Redesigning an antibody Fv against a DUF465 protein

The target was a DUF465 domain-containing protein from Polyangiaceae: MKQQVVSRALEAMAPQERLNLAEARHRECEARLRELGRRTYMTPAEQVEAADLKKKKLLAKDEITSLRRNLT

The starting binder was an antibody Fv: VH: QVQLVQSGAEVKKPGASVKVSCKASGYPFTELYIHWVRQAPGQGLEWMGWIKPEDGETNYTQMFQGRVTMTRDTSISTAYMEVSRLRSDDTAVYYCARGLGPLGLVATLDVWGKGTTVTVSS VL: QSALTQPPSASGSPGQSVTISCTGTSSDIGGYDYVSWYQQHPGKAPKLMIYEVSRRESGVPDRFSGSKSGNTASLTVSGLQAEDEADYYCSSRAGNPRLVFGGGTKLTVL

The predicted pose of the binder on its target:
């Protein structure tokens, strides 16, 4: 149910809008990682956040690559 | 095709409450924040706060702390904003807008509802 | 009472360029690269024009450009056309995750 509802919402999005959203995710992850990287050290909570952001950044990059291929 | 459809105009007396709805379509509702912005007649845009639809977390500007409540119903992709103890200076157009950036760090409102006029008069 | 300062008005003749400023602090414009510009025609909702300082939203003509230096962001509208007559608002990230608006600028095309 939940996954099918999410899939229909994604299918309803224009392909260029999906790409723009994925690019925004990637840039936001990069920006936050740079902010965390300016610290002398990260707290345990910030270390968890950084790891999660790196994963989300990678997933966003994979989505961008896939969407660009399909749009050409 | 991304749309935010808001509920209709409201006329209220001072001391009452108003609840405005904002139905999202064309994207996964839980993946992006919904912001609320108001604009009094002849005035500028005033940020009220946001809700994270995934878990219901909210953040309100200090001016509205204690008087505003933002909620959502993910089963119908709808966000709500309620202002209590209305005053005449709460007369404004209330907009919902989608925040670009799924982490909520950006202040970019890429899709806007058409606005809901709330008039507070005695 | 806005957190960001914009001139209340700006004007130019058709075909000319106008630059609208938006001044904040190191806690918003100076601290983040998340400045946006919105166009609002009378009776309409605001429309996103520029985001992340200088990125144009889809469908926005390239005669709209954004930049920043220090605590001041700028929107430049070149090749002014009659339809550019509108109110323009800047906004900025102001923490995690808060948003602030400028007071707005009424652009008149003479």
């Amino acid at each position: 149910m939940k996954q099918q509802v999410v899939s229909r919402a994604l299918e309803a999005m224009a392909p260029q809008e999906r790409l723009n959203l994925a690019e925004a995710r990637h840039r936001e992850c990069e920006a936050r990682l740079r902010e965390l990287g300016r610290r002398t050290y990260m707290t345990p909570a910030e270390q968890v956040e950084a790891a999660d952001l790196k994963k989300k950044k990678l997933l966003a990059k994979d989505e961008i690559t896939s969407l660009r291929r399909n749009l050409t | 095709q991304v749309q935010l459809v808001q509920s209709g105009a409201e006329v209220k007396k001072p001391g009452a409450s108003v609840k405005v709805s904002c139905k999202a379509s064309g994207y996964p509702f839980t993946e992006l924040y919904i912001h609320w912005v108001r604009q009094a007649p002849g005035q500028g845009l005033e940020w009220m706060g946001w809700i994270k639809p995934e878990d219901g977390e909210t953040n309100y500007t200090q001016m509205f702390q204690g008087r505003v409540t933002m909620t959502r119903d993910t089963s119908i992709s709808t966000a709500y904003m309620e202002v209590s103890r209305l005053r005449s200076d709460d007369t404004a157009v209330y907009y919902c807008a989608r925040g670009l950036g799924p982490l909520g760090l950006v202040a970019t409102l890429d899709v806007w509802g058409k606005g809901t006029t709330v008039t507070v008069s005695s | 009472q806005s957190a960001l300062t914009q001139p209340p008005s700006a004007s130019g003749s058709p075909g000319q360029s106008v630059t609208i400023s938006c001044t904040g602090t190191s806690s918003d414009i100076g601290g983040y690269d998340y400045v946006s510009w919105y166009q609002q025609h009378p009776g309409k909702a605001p429309k996103l024009m520029i985001y992340e300082v200088s990125r144009r939203e889809s469908g926005v003509p390239d005669r709209f450009s954004g930049s920043k230096s220090g605590n001041t962001a700028s929107l430049t509208v070149s090749g002014l056309q009659a339809e550019d007559e509108a109110d323009y608002y800047c906004s900025s990230r102001a923490g995690n995750p808060r948003l602030v608006f400028g007071g707005g600028t009424k652009l008149t095309v003479l």

Every structure and every effect on binding here was computed, not measured. Binder residues carry H: or L: for the heavy or light chain, and target residues have no prefix. Numbering is sequential along each chain, not by an antibody scheme.

The site was mostly helical. At its center, Glu28 hydrogen-bonded to the backbone of CDR-H3. On one side, CDR-H1 covered a hydrophobic patch of Ala9, Leu10, Met13 and Leu21. On the other, L:Glu52 formed a salt bridge with Arg27, and L:Arg93 with Glu35. Each trial began from the best design so far, which we will call the template.

1. The model said H:L32I with L:N96E weakened the interface. H:Leu32 had rested against Leu21, while L:Asn96 in CDR-L3 had no lasting partner. The variant could not be placed reliably on the target, leaving the cause unclear, and the starting design remained the template.

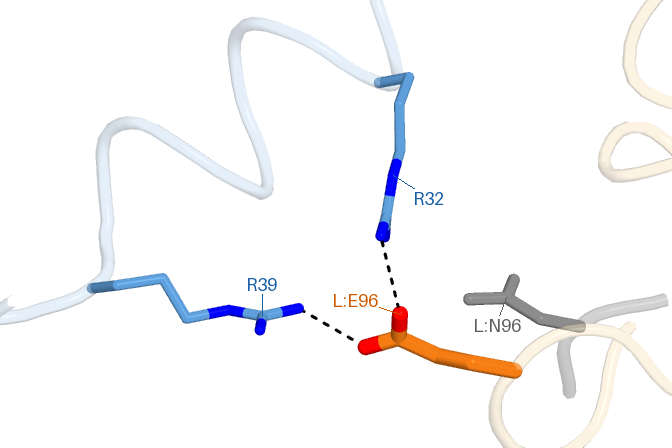
L:N96E is shown with Arg32 and Arg39, with the old side chain gray, the new one orange and target residues blue. Throughout, dashed lines are the polar contacts of just the one model drawn; some don't hold up in repeat predictions, and the text doesn't count them.

2. Introducing H:L32Y and H:P102W raised the predicted affinity. In CDR-H1, the tyrosine kept Leu21 and also reached Met13. In CDR-H3, proline had touched only Arg25, whereas tryptophan spread across Arg25, Cys29, Lys56 and Ala60, and its backbone bonded to Glu28. Nearby, H:Glu31 gained packing with Leu10 and a backbone bond to Arg25, while H:Val106 lost its bond to Glu28. The larger rings probably buried more surface, though their contributions could not be separated. Both entered the template.

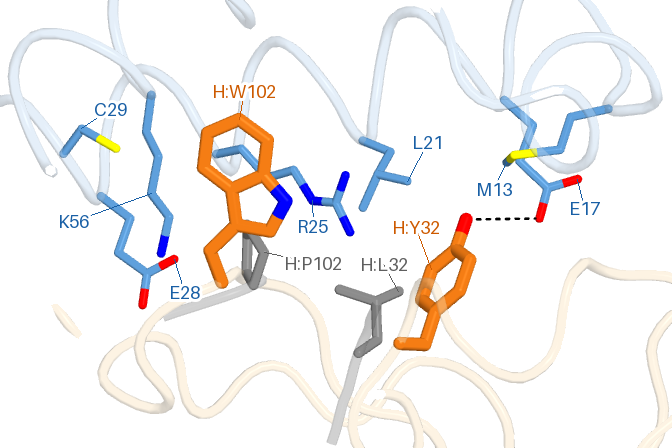
H:P102W and H:L32Y are shown with Met13, Glu17, Leu21, Arg25, Glu28, Cys29 and Lys56.

3. Here's what H:V106S did: it raised the predicted affinity. This CDR-H3 valine had pressed against Glu28, which serine only grazed. A small polar group may be a better neighbor for a carboxylate than a branched hydrocarbon. The serine was kept.

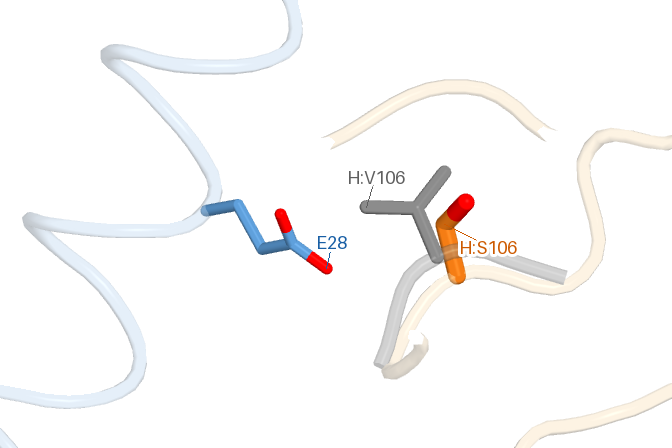
H:V106S is shown with Glu28.

4. The model said H:E31L with L:L99V strengthened the interface. H:Leu31 gave up the glutamate's salt bridge to Arg25, but retained the backbone bond to it and added Leu21 to its packing against Leu10. Neither residue at L:99, in CDR-L3, had a steady contact. Better coverage of the hydrophobic patch is a plausible reason, but neither replacement was tried alone. Both were carried forward.

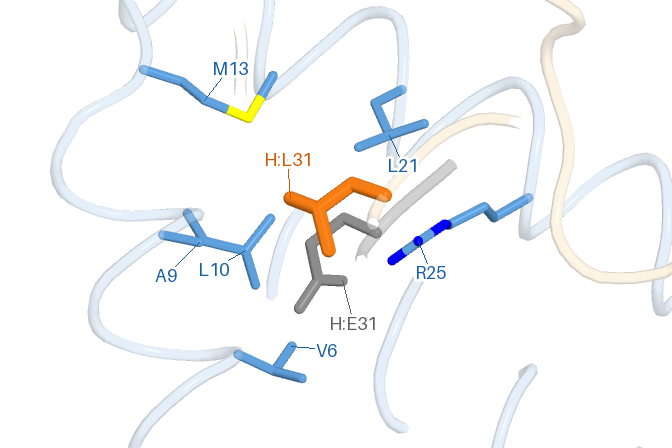
H:E31L is shown with Val6, Ala9, Leu10, Met13, Leu21 and Arg25.

5. Introducing L:Y51R and L:R93P lowered the predicted affinity. The framework tyrosine had brushed Arg27, and the CDR-L3 arginine had paired with Glu35 despite lying near Arg32. Neither new residue held a contact, and L:Arg55 stopped packing against Arg27. New hydrogen bonds from H:Ser106 to Glu28, and from L:Tyr34 to the target backbone, apparently did not compensate. The template stood.

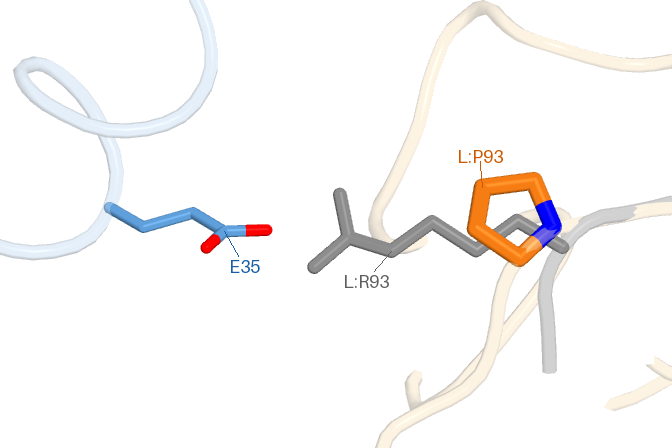
L:R93P is shown with Glu35.

6. Here's what H:Y32Q with L:R55L did: it sharply lowered the predicted affinity. The tyrosine had covered Met13 and Leu21, and the CDR-L2 arginine had lain against Arg27. No dependable complex emerged, perhaps partly because glutamine is a poor substitute for a ring on a hydrophobic surface. Both were dropped.

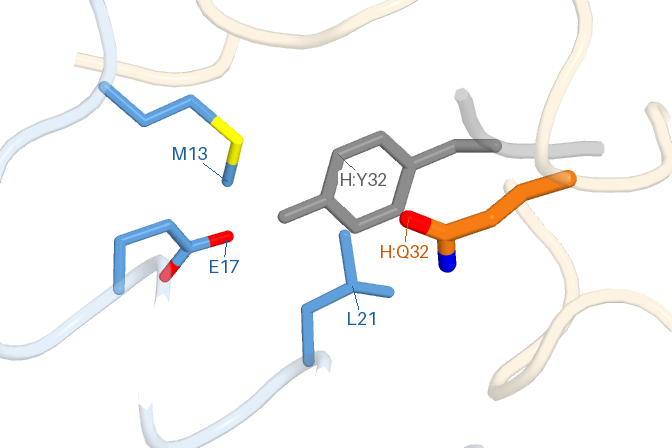
H:Y32Q is shown with Met13, Glu17 and Leu21.

7. The model said H:R98L with H:L100A greatly weakened the interface. In CDR-H3, H:Arg98 had formed a salt bridge with Glu17, and H:Leu100 had sat on Ala24. Removing the charge, shortening the leucine, or both could explain why the binder's placement became uncertain. Neither was kept.

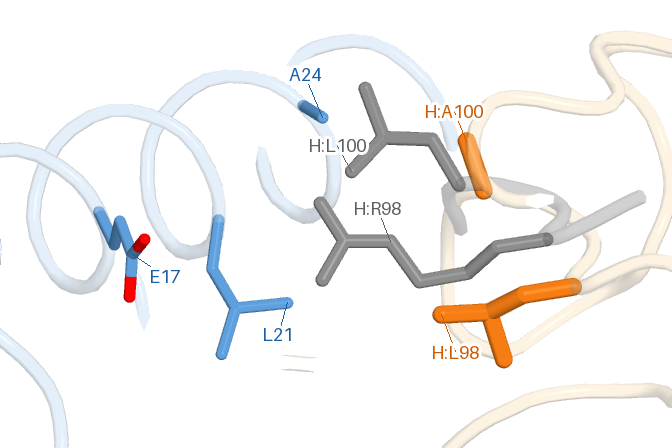
H:L100A and H:R98L are shown with Glu17, Leu21 and Ala24.

8. Introducing H:W102P and H:L103F cut the predicted affinity steeply. The binder shifted, with proline now meeting Leu21, Ala24 and Arg25. Phenylalanine left the leucine's partners Arg32 and Leu53 for Arg25, Cys29 and Lys56, formerly under the tryptophan. The light chain gained contacts with Arg32, Glu35 and Arg39, but CDR-H1 lost some with Ala9, Leu21 and Arg25. A ring one position along seemingly could not stand in for tryptophan, and the template was unchanged.

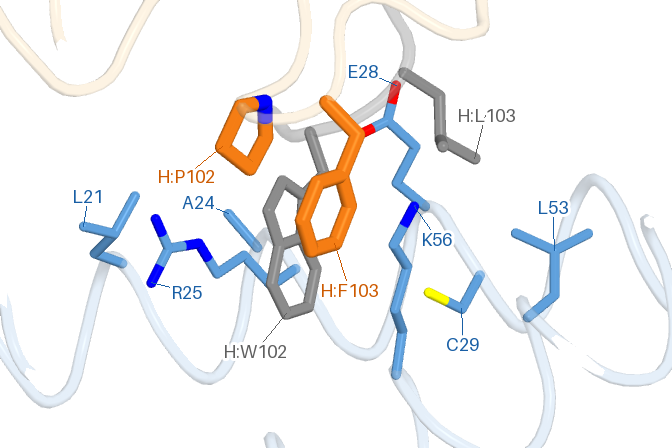
H:L103F and H:W102P are shown with Leu21, Ala24, Arg25, Glu28, Cys29, Leu53 and Lys56.

9. Here's what H:G101D with H:L105F did: it greatly reduced the computed affinity. The glycine had skimmed Arg25 and Glu28, while the leucine had leaned on Arg32 and bonded to Glu28 through its backbone. Added charge or bulk may have disturbed CDR-H3, but there was no trustworthy structure to check. The pair was discarded.

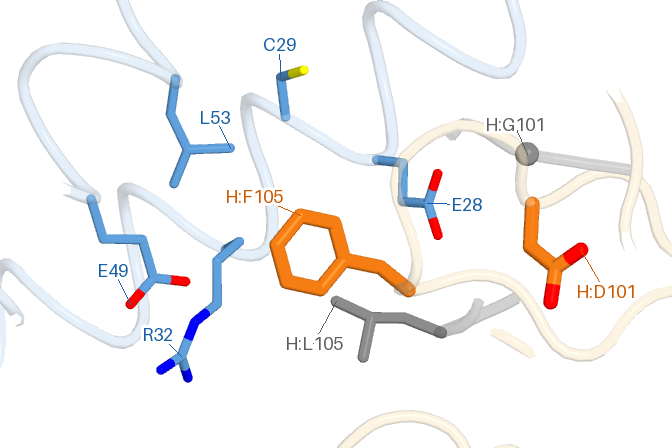
H:L105F and H:G101D are laid onto the template's pose, with Glu28, Cys29, Arg32, Glu49 and Leu53.

10. The model said H:Y32E with L:R93F severely weakened the interface, leaving no clear binding arrangement. Glutamate put a charge where tyrosine had covered Met13 and Leu21, and phenylalanine could not form the arginine's salt bridge to Glu35. Either might account for the loss, and neither was retained.

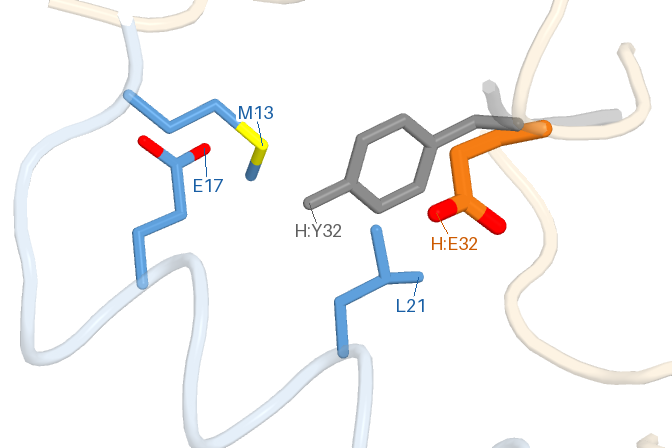
H:Y32E is laid onto the template's pose, with Met13, Glu17 and Leu21.

11. Introducing L:R55G and L:R93L lowered the predicted affinity by a wide margin. These arginines had met Arg27 and Glu35, respectively, and without them the binder found no convincing position. They may help seat the light chain, and the template kept both.

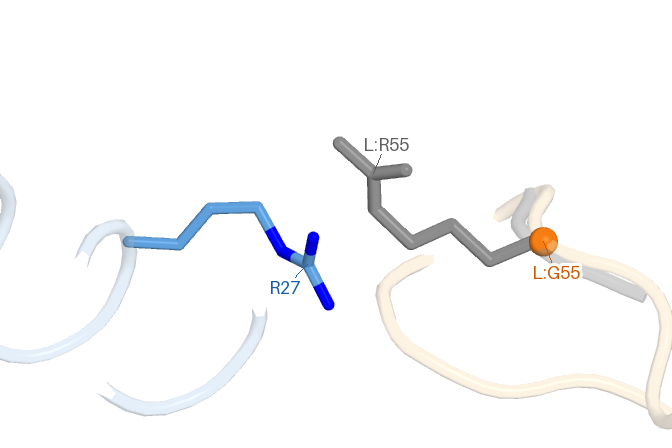
L:R55G is laid onto the template's pose, with Arg27.

12. Here's what H:L103V with L:Y32K did: it left the predicted affinity far lower. The leucine had fitted against Glu28, Arg32 and Leu53, and the CDR-L1 tyrosine against Glu35. Valine may be too short, or lysine too flexible, but the new complex was too uncertain to tell. The template stayed.

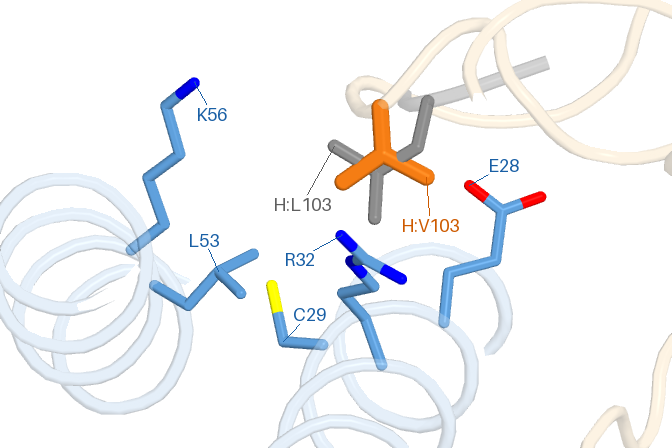
H:L103V is shown with Glu28, Cys29, Arg32, Leu53 and Lys56.

13. The model said H:G101D alone greatly weakened the interface. Glycine had made only glancing contact with Arg25 and Glu28, yet aspartate left the binder without a reliable placement. An extra negative charge near Glu28 may have been costly in this particular background. The replacement was set aside.

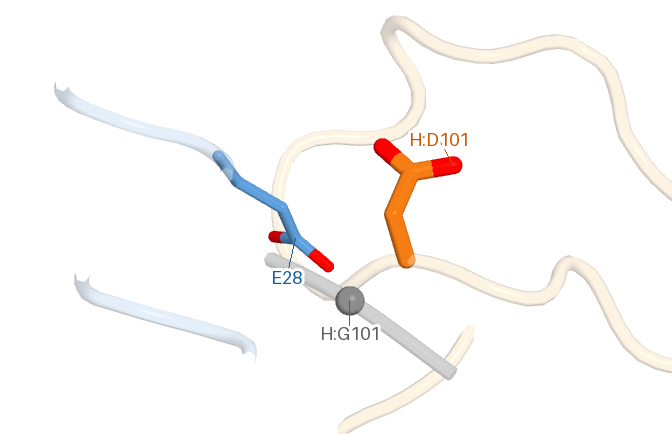
H:G101D is shown with Glu28.

14. Introducing H:W102Y sharply lowered the predicted affinity, and no well-defined complex remained. Tyrosine's smaller ring probably could not span Arg25, Cys29, Lys56 and Ala60 as the indole had. The template kept tryptophan.

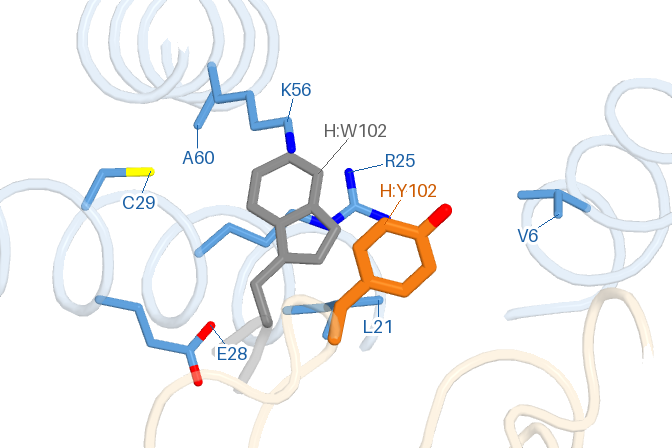
H:W102Y is shown with Val6, Leu21, Arg25, Glu28, Cys29, Lys56 and Ala60.

15. Here's what H:G101D with L:E57Q did: it raised the predicted affinity. The aspartate sat near the like-charged Glu28, and H:Leu103 traded Arg32 for Cys29. Position L:57, in CDR-L2, had no steady contact before or after. Only L:E57Q separated this variant from trial 13, and the contacts do not explain the reversal. Removing one negative charge may have offset adding another, but that is a guess. Both joined the template.

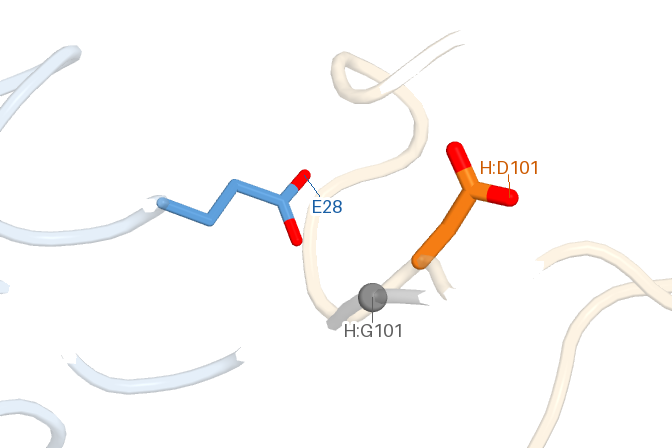
H:G101D is shown with Glu28.

16. The model said L:R55S weakened the interface. Arginine had packed against Arg27 despite their shared charge, and serine lost that contact. Arginines can stack their flat ends together, so the packing may have outweighed the repulsion. The template was retained.

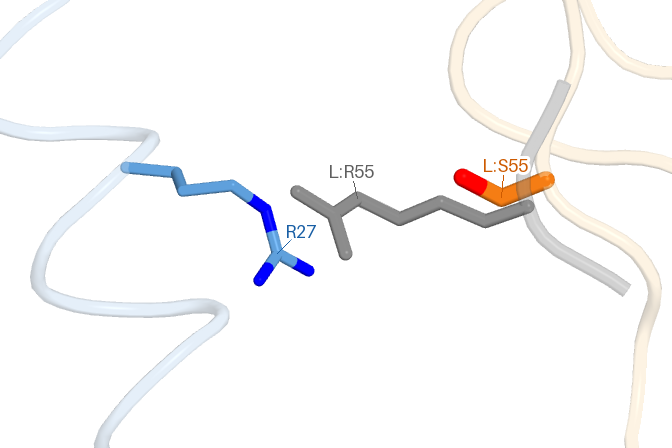
L:R55S is shown with Arg27.

The best design came from trial 15 and carried H:E31L, H:L32Y, H:G101D, H:P102W, H:V106S, L:E57Q and L:L99V. It was predicted to bind far better than the start, with a confidently modelled interface.

Its sequence was: VH: QVQLVQSGAEVKKPGASVKVSCKASGYPFTLYYIHWVRQAPGQGLEWMGWIKPEDGETNYTQMFQGRVTMTRDTSISTAYMEVSRLRSDDTAVYYCARGLDWLGLSATLDVWGKGTTVTVSS VL: QSALTQPPSASGSPGQSVTISCTGTSSDIGGYDYVSWYQQHPGKAPKLMIYEVSRRQSGVPDRFSGSKSGNTASLTVSGLQAEDEADYYCSSRAGNPRVVFGGGTKLTVL

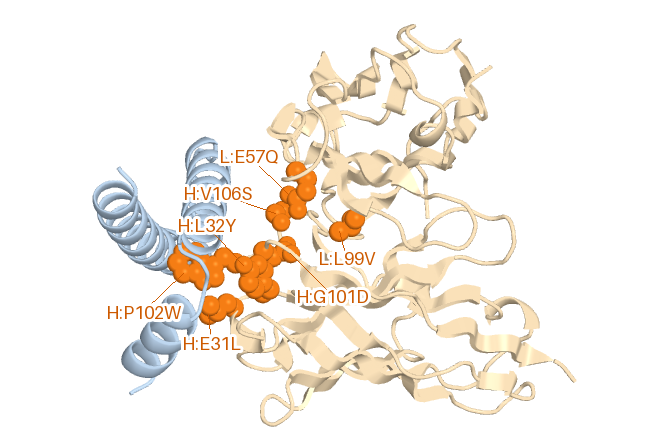
The final complex is shown with the target pale blue, the binder pale orange and side chains that differ from the start as orange spheres.

So what does this target want? The predictions favor a CDR-H3 that offers its backbone to Glu28, with tryptophan at H:102 and a small polar serine at H:106. They also favor arginine at L:55, against Arg27. Single replacements support each of those side chains.

Paired replacements give less direct support for H:Leu31 and H:Tyr32 over the hydrophobic patch, leucines at H:100, H:103 and H:105, and arginines at H:98 and L:93 facing Glu17 and Glu35. The salt bridge from L:Glu52 to Arg27 was present at the start and the end, but went untested.

The predictions argue against shrinking H:Trp102 or L:Arg55 and, less certainly, against glutamine or glutamate at H:32 or losing the salt-bridging arginines. They favored aspartate at H:101 only alongside L:E57Q, so those replacements are best carried together.